# Reading a minibinder's interface with a HIT domain protein

The target is a HIT domain-containing protein from Alphaproteobacteria: MLYDPNNVFAKILRKELPCKKVYEDDYVLSFYTLEPKAPVHVLVIPKVEAVSFHEFCAGNDPEYIGNFFKSVRKTVDMLDLPNGYRIVANTGKDSGQTVFHFHVHIIGGKILGDEMPE

The starting design is a 70-residue minibinder: SMRERAMAAAREAIRLAAEAGDEQLEGLAREVLRTIEEGRVKTEGYLEYAYKFMEAVAKALREKVRRQRQ

The predicted pose of the binder on its target:
Amino acid sequence: MLYDPNNVFAKILRKELPCKKVYEDDYVLSFYTLEPKAPVHVLVIPKVEAVSFHEFCAGNDPEYIGNFFKSVRKTVDMLDLPNGYRIVANTGKDSGQTVFHFHVHIIGGKILGDEMPE
Amino acid sequence: SMRERAMAAAREAIRLAAEAGDEQLEGLAREVLRTIEEGRVKTEGYLEYAYKFMEAVAKALREKVRRQRQ
């Protein structure tokens, strides 16, 4: 699958569509999802073109990848989730990925239940 | 109410996305409408966010539809 620069997250990065921003630095833009599954549900996207986890890791050096995940942690610090949270990255149709720009979910603010399918 | 305004904006975005043939924005607008209808998030903050986002989507789609008709 090739990266489509007209996806919704690419448009948000270009400021063609708005977002409710949580945090931003050289590596990430973090914002609240429009489809929350919990009282806190935030998306963290890299500022590089990558369809999903596989492409993000294959296409960037280890230092960049590390800094991205450090910025995921910085986003969590903004959210005040003292009782825990879930970090999720979905890849492809079977996982429910619908926007093909790599993103990490931060989900919390309630008991989330078992993450394992039945 | 803000809920009614957000739902109306989402419905408008759906209509315009279908007219423009924009499946990605149509899908997004339908998911936003479902989130509001199901009462999954009831806060004024979310509803205002959804409203403003759907308004921006509708504005972009109106321009797209206009260009397609020229």

Much of the site is loop. The target's Val8, Ile12, Leu17, Pro18, Leu34 and Pro36 offer nonpolar surface, alongside the charged Lys11, Lys20, Glu35 and Lys37. The binder meets it with helices 2 and 3 and the loop between them.

All structures and outcomes here are computed, not measured. Each mutant is made from, and compared with, the parent sequence, meaning the best binder so far.

## 1. Position 53

Is binding preserved when phenylalanine 53 changes to histidine? No, it is predicted to weaken. From helix 3, Phe53 rests against the target's Ile12, Leu17, Pro18 and Leu34. Histidine adds a hydrogen bond to the Pro18 backbone but loses Ile12 and Leu17, suggesting that this patch prefers a nonpolar ring.

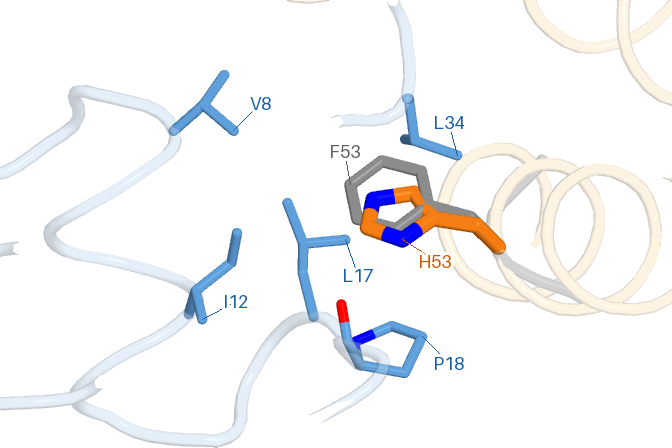
Phenylalanine 53 (gray) to histidine (orange), with target Ile12, Leu17, Pro18 and Leu34 in blue. Dashes in these pictures mark polar contacts in a single prediction; the text counts only contacts that most of the models share.

## 2. Position 46

What would you anticipate from tyrosine 46 to proline? A large predicted decline. Tyr46, in helix 3, touches target Leu34 and Pro36 and hydrogen-bonds to the Leu34 backbone. Proline makes no lasting contact and, lacking a backbone amide hydrogen, may also distort the helix.

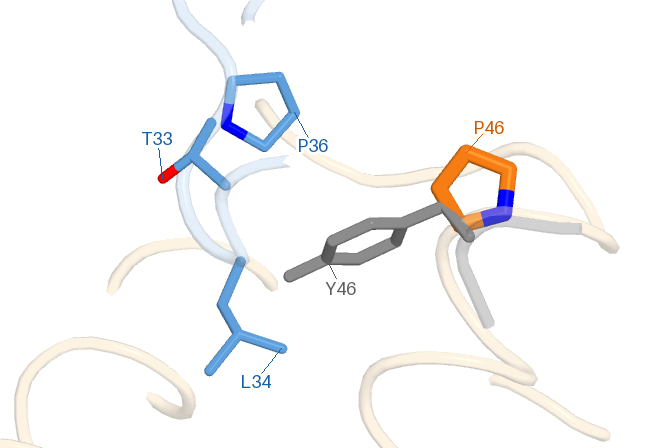
Tyrosine 46 to proline, with target Thr33, Leu34 and Pro36.

## 3. Positions 22 and 45

What is the verdict on aspartate 22 to leucine with glycine 45 to alanine? Neutral, as modelled. Loop position 22 loses a faint contact with target Lys11, while position 45 only grazes target Lys20 either way. Both seem peripheral, although some helix 2 contacts shift.

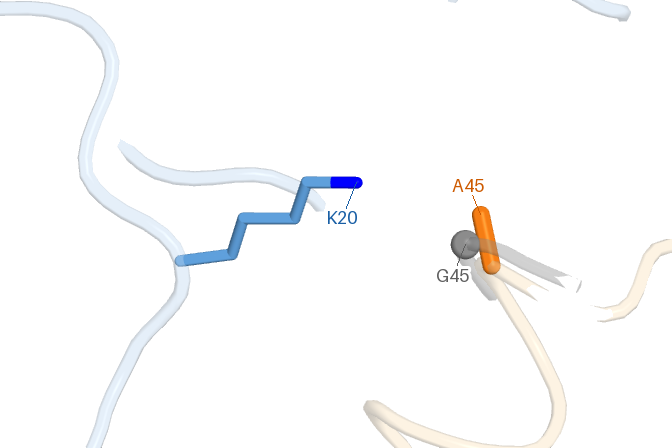
Glycine 45 to alanine, with target Lys20.

## 4. Position 32

Does binding survive valine 32 to arginine? Yes, predicted binding is essentially preserved. Arginine keeps this helix 2 position against target Leu34 and adds a salt bridge to target Glu35. The binder's Gln24 meanwhile lets go of target Asn7 and Val8, so gains and losses may cancel.

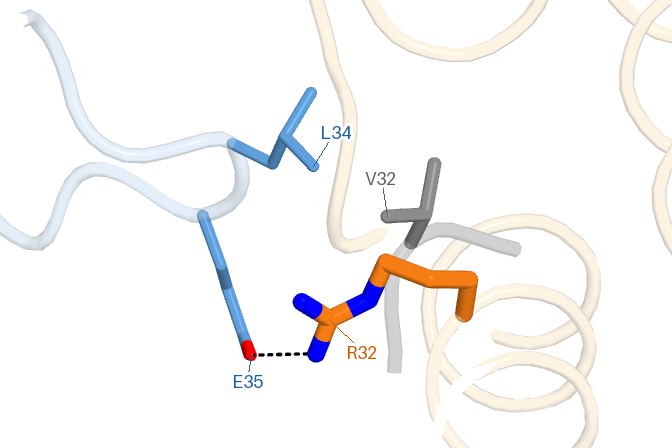
Valine 32 to arginine, with target Leu34 and Glu35.

## 5. Positions 32 and 53

If you tried valine 32 to threonine with phenylalanine 53 to tyrosine, what would you expect? A steep drop in computed binding. Thr32 only brushes target Leu34, where valine sits snugly. Tyr53, like histidine, bonds to the target's Pro18 backbone and loses Ile12 and Leu17. Both edits bring hydroxyls to nonpolar surface, a plausible cost, but their effects cannot be separated.

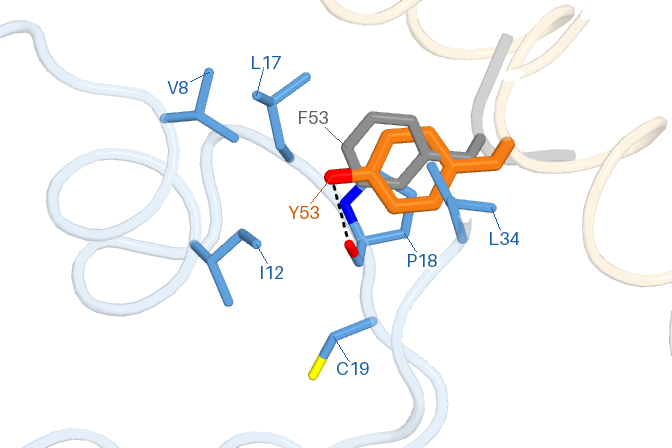
Phenylalanine 53 to tyrosine, with target Ile12, Leu17, Pro18 and Leu34.

## 6. Positions 25 and 60

Your verdict on leucine 25 to phenylalanine with alanine 60 to leucine? Strongly beneficial, the prediction says. On helix 2, Phe25 presses against target Lys11 and Leu17, which leucine only skims. On helix 3, Leu60 reaches Leu17, where alanine makes no stable contact. The binder's Phe53 also picks up target Val8.

The larger side chains probably bury this hydrophobic patch more fully, though neither can take the credit alone. Both edits enter the parent sequence.

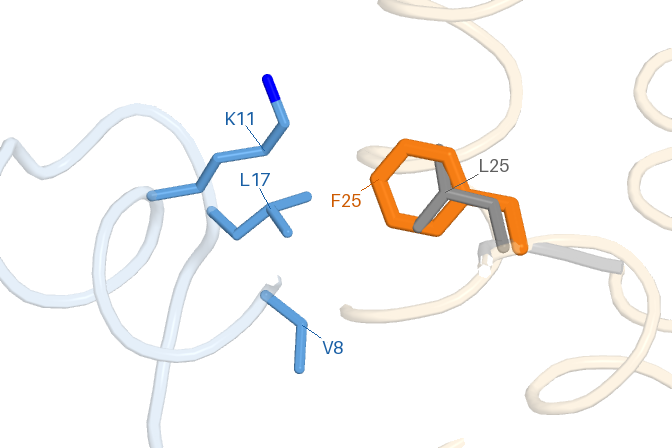
Leucine 25 to phenylalanine, with target Val8, Lys11 and Leu17.

## 7. Position 60

Is binding retained with leucine 60 to tyrosine? Yes, it is predicted to stay about level. The side chain trades target Leu17 for Lys11, apparently an even exchange, and the parent sequence keeps leucine.

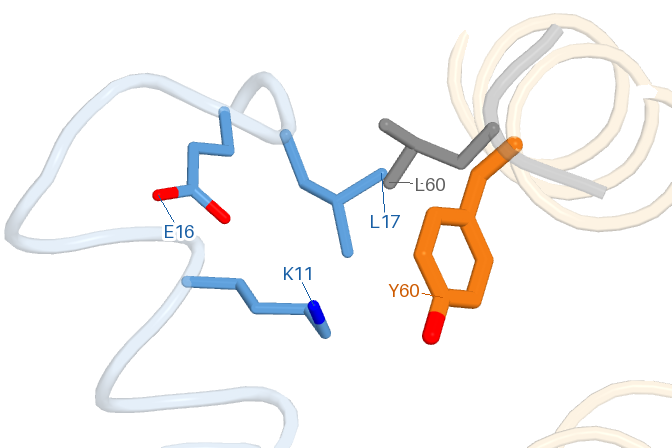
Leucine 60 to tyrosine, with target Lys11, Glu16 and Leu17.

## 8. Position 31

What outcome would you anticipate for glutamate 31 to arginine? An improvement in predicted binding. Glu31, on helix 2, holds a negative charge beside the target's Glu35. Arginine forms a salt bridge with that residue and also lies against target Thr98. Turning repulsion into attraction is the likely benefit.

Elsewhere, the binder's Tyr46 leaves target Leu34 and hydrogen-bonds to the neighboring Thr33 backbone. Arg31 joins the parent sequence.

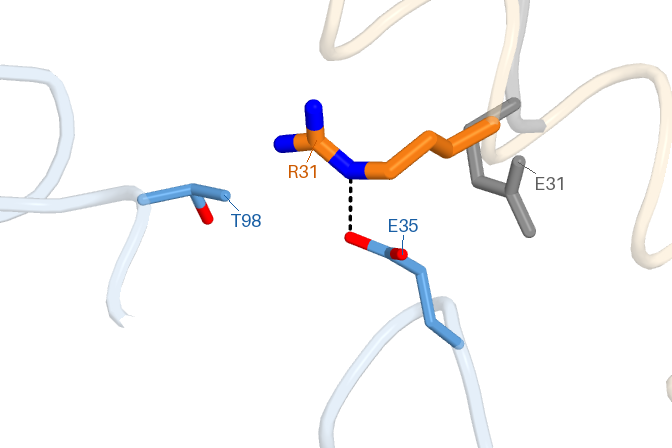
Glutamate 31 to arginine, with target Glu35 and Thr98.

## 9. Position 46

What is the verdict on tyrosine 46 to methionine? Neutral in the prediction. Methionine gives up the target's Thr33 and Pro36 and settles against its Lys20 and Tyr32, while the binder's Tyr49 loses its hydrogen bonds to their backbones. New packing from a long, helix-friendly side chain may compensate.

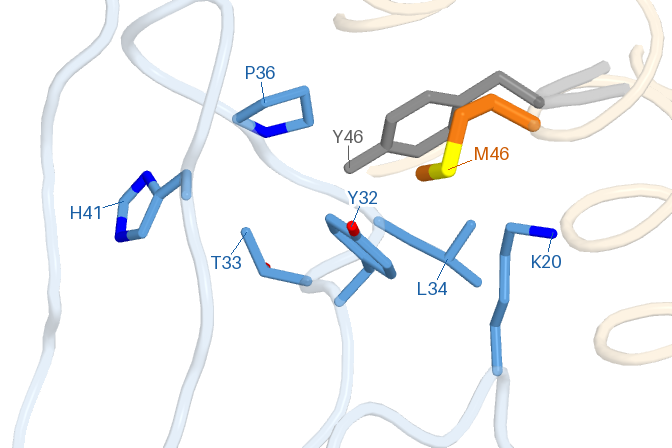
Tyrosine 46 to methionine, with target Lys20, Tyr32, Thr33 and Pro36.

## 10. Position 49

Is binding preserved with tyrosine 49 to threonine? Yes, modelled binding hardly moves. Tyr49, on helix 3, touches target Cys19, Lys20, Tyr32 and Leu34, and threonine keeps only Leu34. New hydrogen bonds from the binder's Glu44 backbone and Tyr46 may offset the loss. A residue with many contacts can still be replaceable.

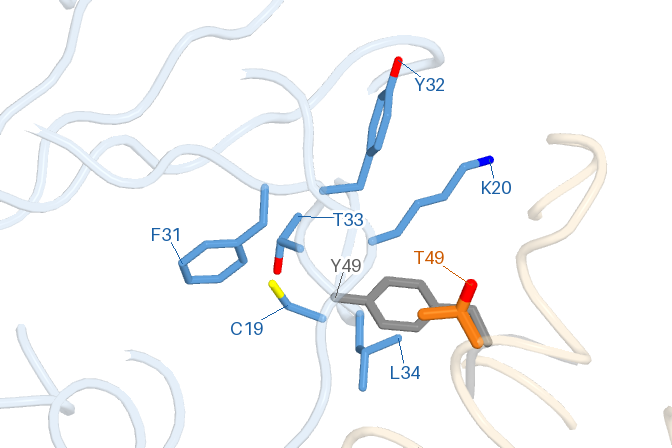
Tyrosine 49 to threonine, with target Cys19, Lys20, Tyr32 and Leu34.

## 11. Positions 41 and 46

What would you expect from valine 41 to tryptophan with tyrosine 46 to valine? A predicted decline. In the loop, Trp41 extends beyond target Pro36 to Lys37, Ala38, Pro39 and Lys110. But Val46 scarcely reaches the target, and binder positions 40, 46 and 49 lose hydrogen bonds to its backbone. These losses may outweigh the added packing, and either edit could be responsible.

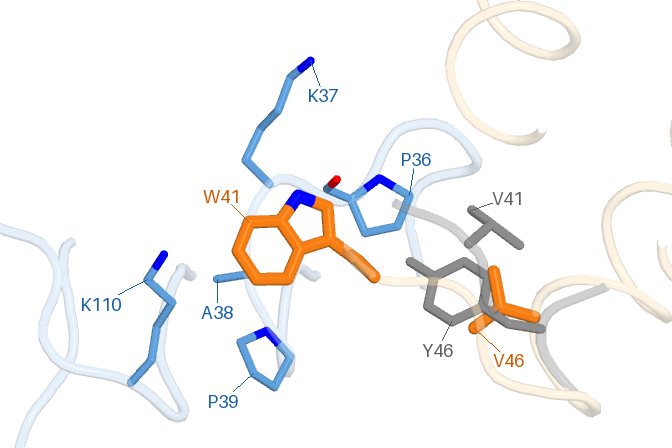
Valine 41 to tryptophan and tyrosine 46 to valine, with the old binder overlaid on the new pose beside target Pro36, Lys37, Ala38, Pro39 and Lys110.

## 12. Positions 46 and 57

Your verdict on tyrosine 46 to methionine with valine 57 to leucine? Neutral, as computed. Met46 again moves to target Lys20 and Tyr32. Further along helix 3, Leu57 meets target Leu17 more loosely than valine does, despite being larger.

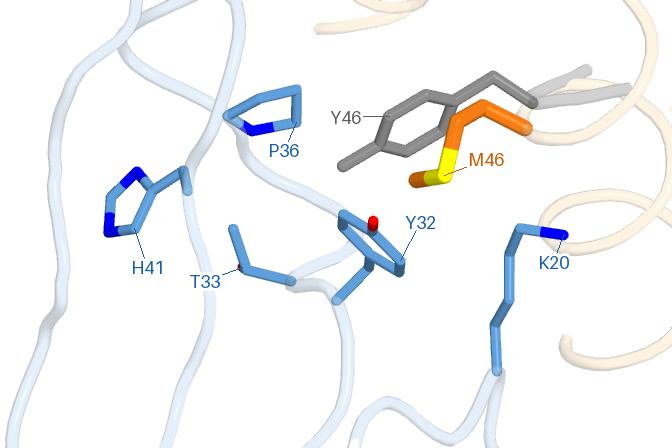
Tyrosine 46 to methionine, with target Lys20, Tyr32, Thr33 and Pro36.

## 13. Position 50

Does binding hold with alanine 50 to tryptophan? Yes, it is predicted to be essentially unchanged. Alanine, on helix 3, just grazes target Leu34, whereas tryptophan covers Leu34 and Pro36 and hydrogen-bonds to the Leu34 backbone. The binder's Thr35 and Arg40 lose contacts with Pro36, so the ring may simply replace existing interactions.

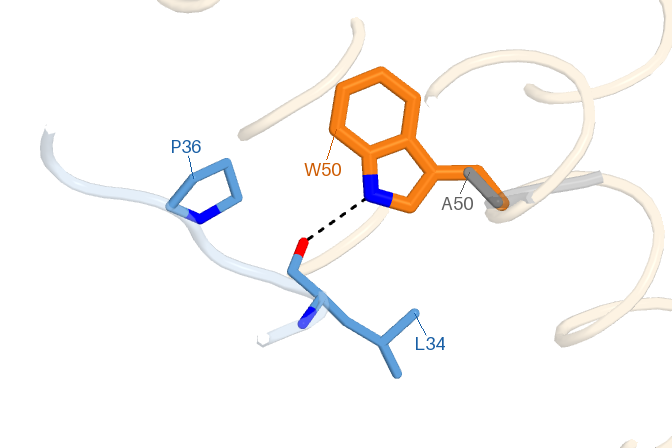
Alanine 50 to tryptophan, with target Leu34 and Pro36.

## 14. Position 24

If you tried glutamine 24 to alanine, what would follow? Essentially no predicted change. In this parent sequence, Gln24 on helix 2 only skims target Asn6, Asn7 and Val8, so alanine probably gives up little by falling short of them.

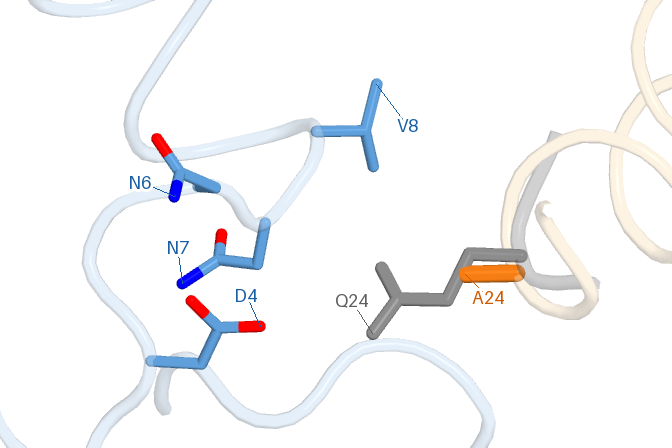
Glutamine 24 to alanine, with target Asn6, Asn7 and Val8.

## 15. Position 60

What is the verdict on leucine 60 to isoleucine? Neutral, by prediction. Both isomers lie against target Leu17. The binder's Phe25 slips off target Val8 and its Val57 off Leu17, at no evident cost.

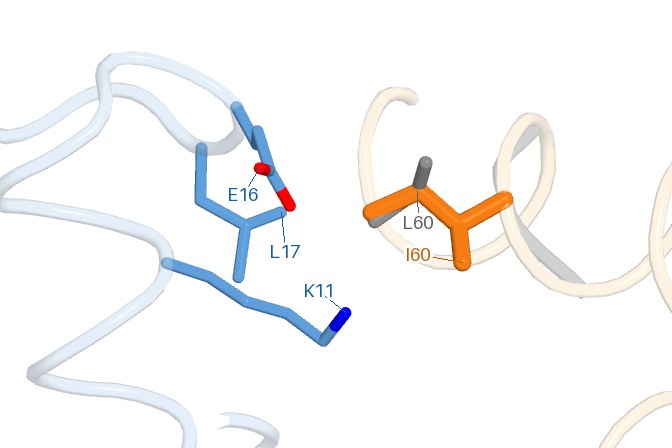
Leucine 60 to isoleucine, with target Lys11, Glu16 and Leu17.

## 16. Positions 18 and 47

Is binding preserved with alanine 18 to glycine and leucine 47 to phenylalanine? Yes, computed binding is about the same. These positions, on helices 1 and 3, make no lasting target contact before or after, which probably explains the result.

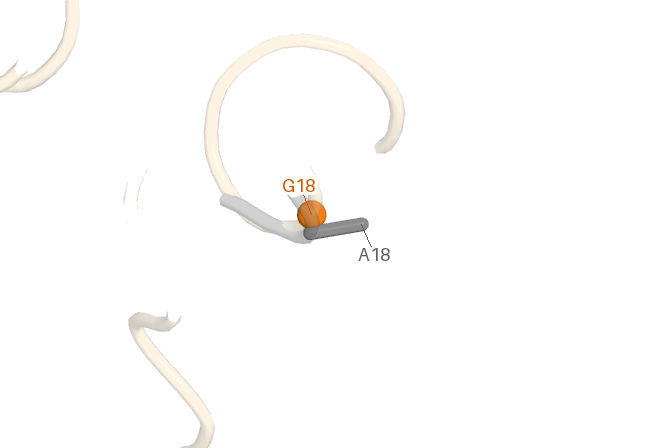
Alanine 18 to glycine, with no target residue near enough to show.

## 17. Positions 46 and 56

What would you anticipate from tyrosine 46 to aspartate with alanine 56 to phenylalanine? A decline in modelled binding. Asp46 gains a salt bridge to target Lys20 but abandons Thr33 and Pro36, and the binder's Tyr49 loses target Tyr32. Phe56 touches target Pro18, as alanine does. The charge pair may not repay the lost packing, though the bulkier Phe56 could also contribute.

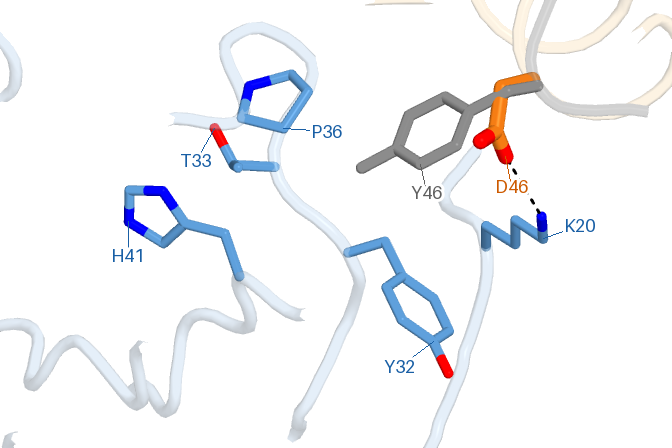
Tyrosine 46 to aspartate, with target Lys20, Tyr32, Thr33 and Pro36.

## What this target wants

The best design combines leucine 25 to phenylalanine, glutamate 31 to arginine and alanine 60 to leucine. It is predicted to bind far better than the start, with a confidently modelled interface.

Its sequence is: SMRERAMAAAREAIRLAAEAGDEQFEGLARRVLRTIEEGRVKTEGYLEYAYKFMEAVAKLLREKVRRQRQ

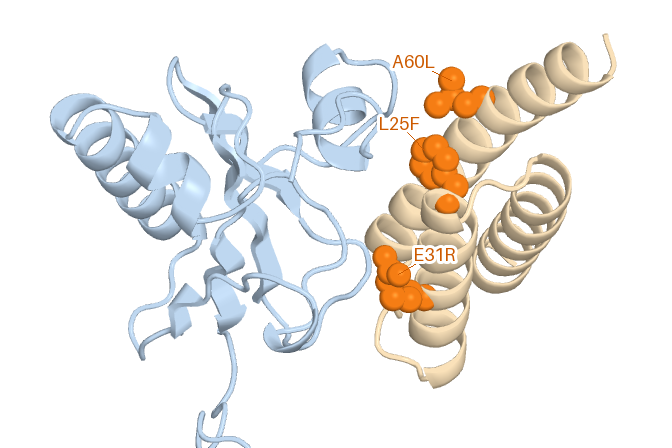
The final complex, with the target pale blue, the binder pale orange and side chains that differ from the start as orange spheres.

The predictions favor hydrophobic cover over the target's Val8, Ile12, Leu17, Pro18 and Leu34. The binder's Phe53 spans this patch, supported by the pair Phe25 and Leu60, with isoleucine or tyrosine also tolerated at 60. Beside target Glu35, they favor arginine over glutamate at binder position 31, although a similar salt bridge from 32 brings no net gain.

Binder position 46 fares best with a large, uncharged side chain, tyrosine or methionine. The predictions argue against proline there and, less certainly, against valine or aspartate, each seen only beside another edit. They also discourage polar rings at 53: histidine, and possibly tyrosine. Positions 24, 49 and 50 are more forgiving, so the favored priorities are to cover the nonpolar patch and complement the target's Glu35.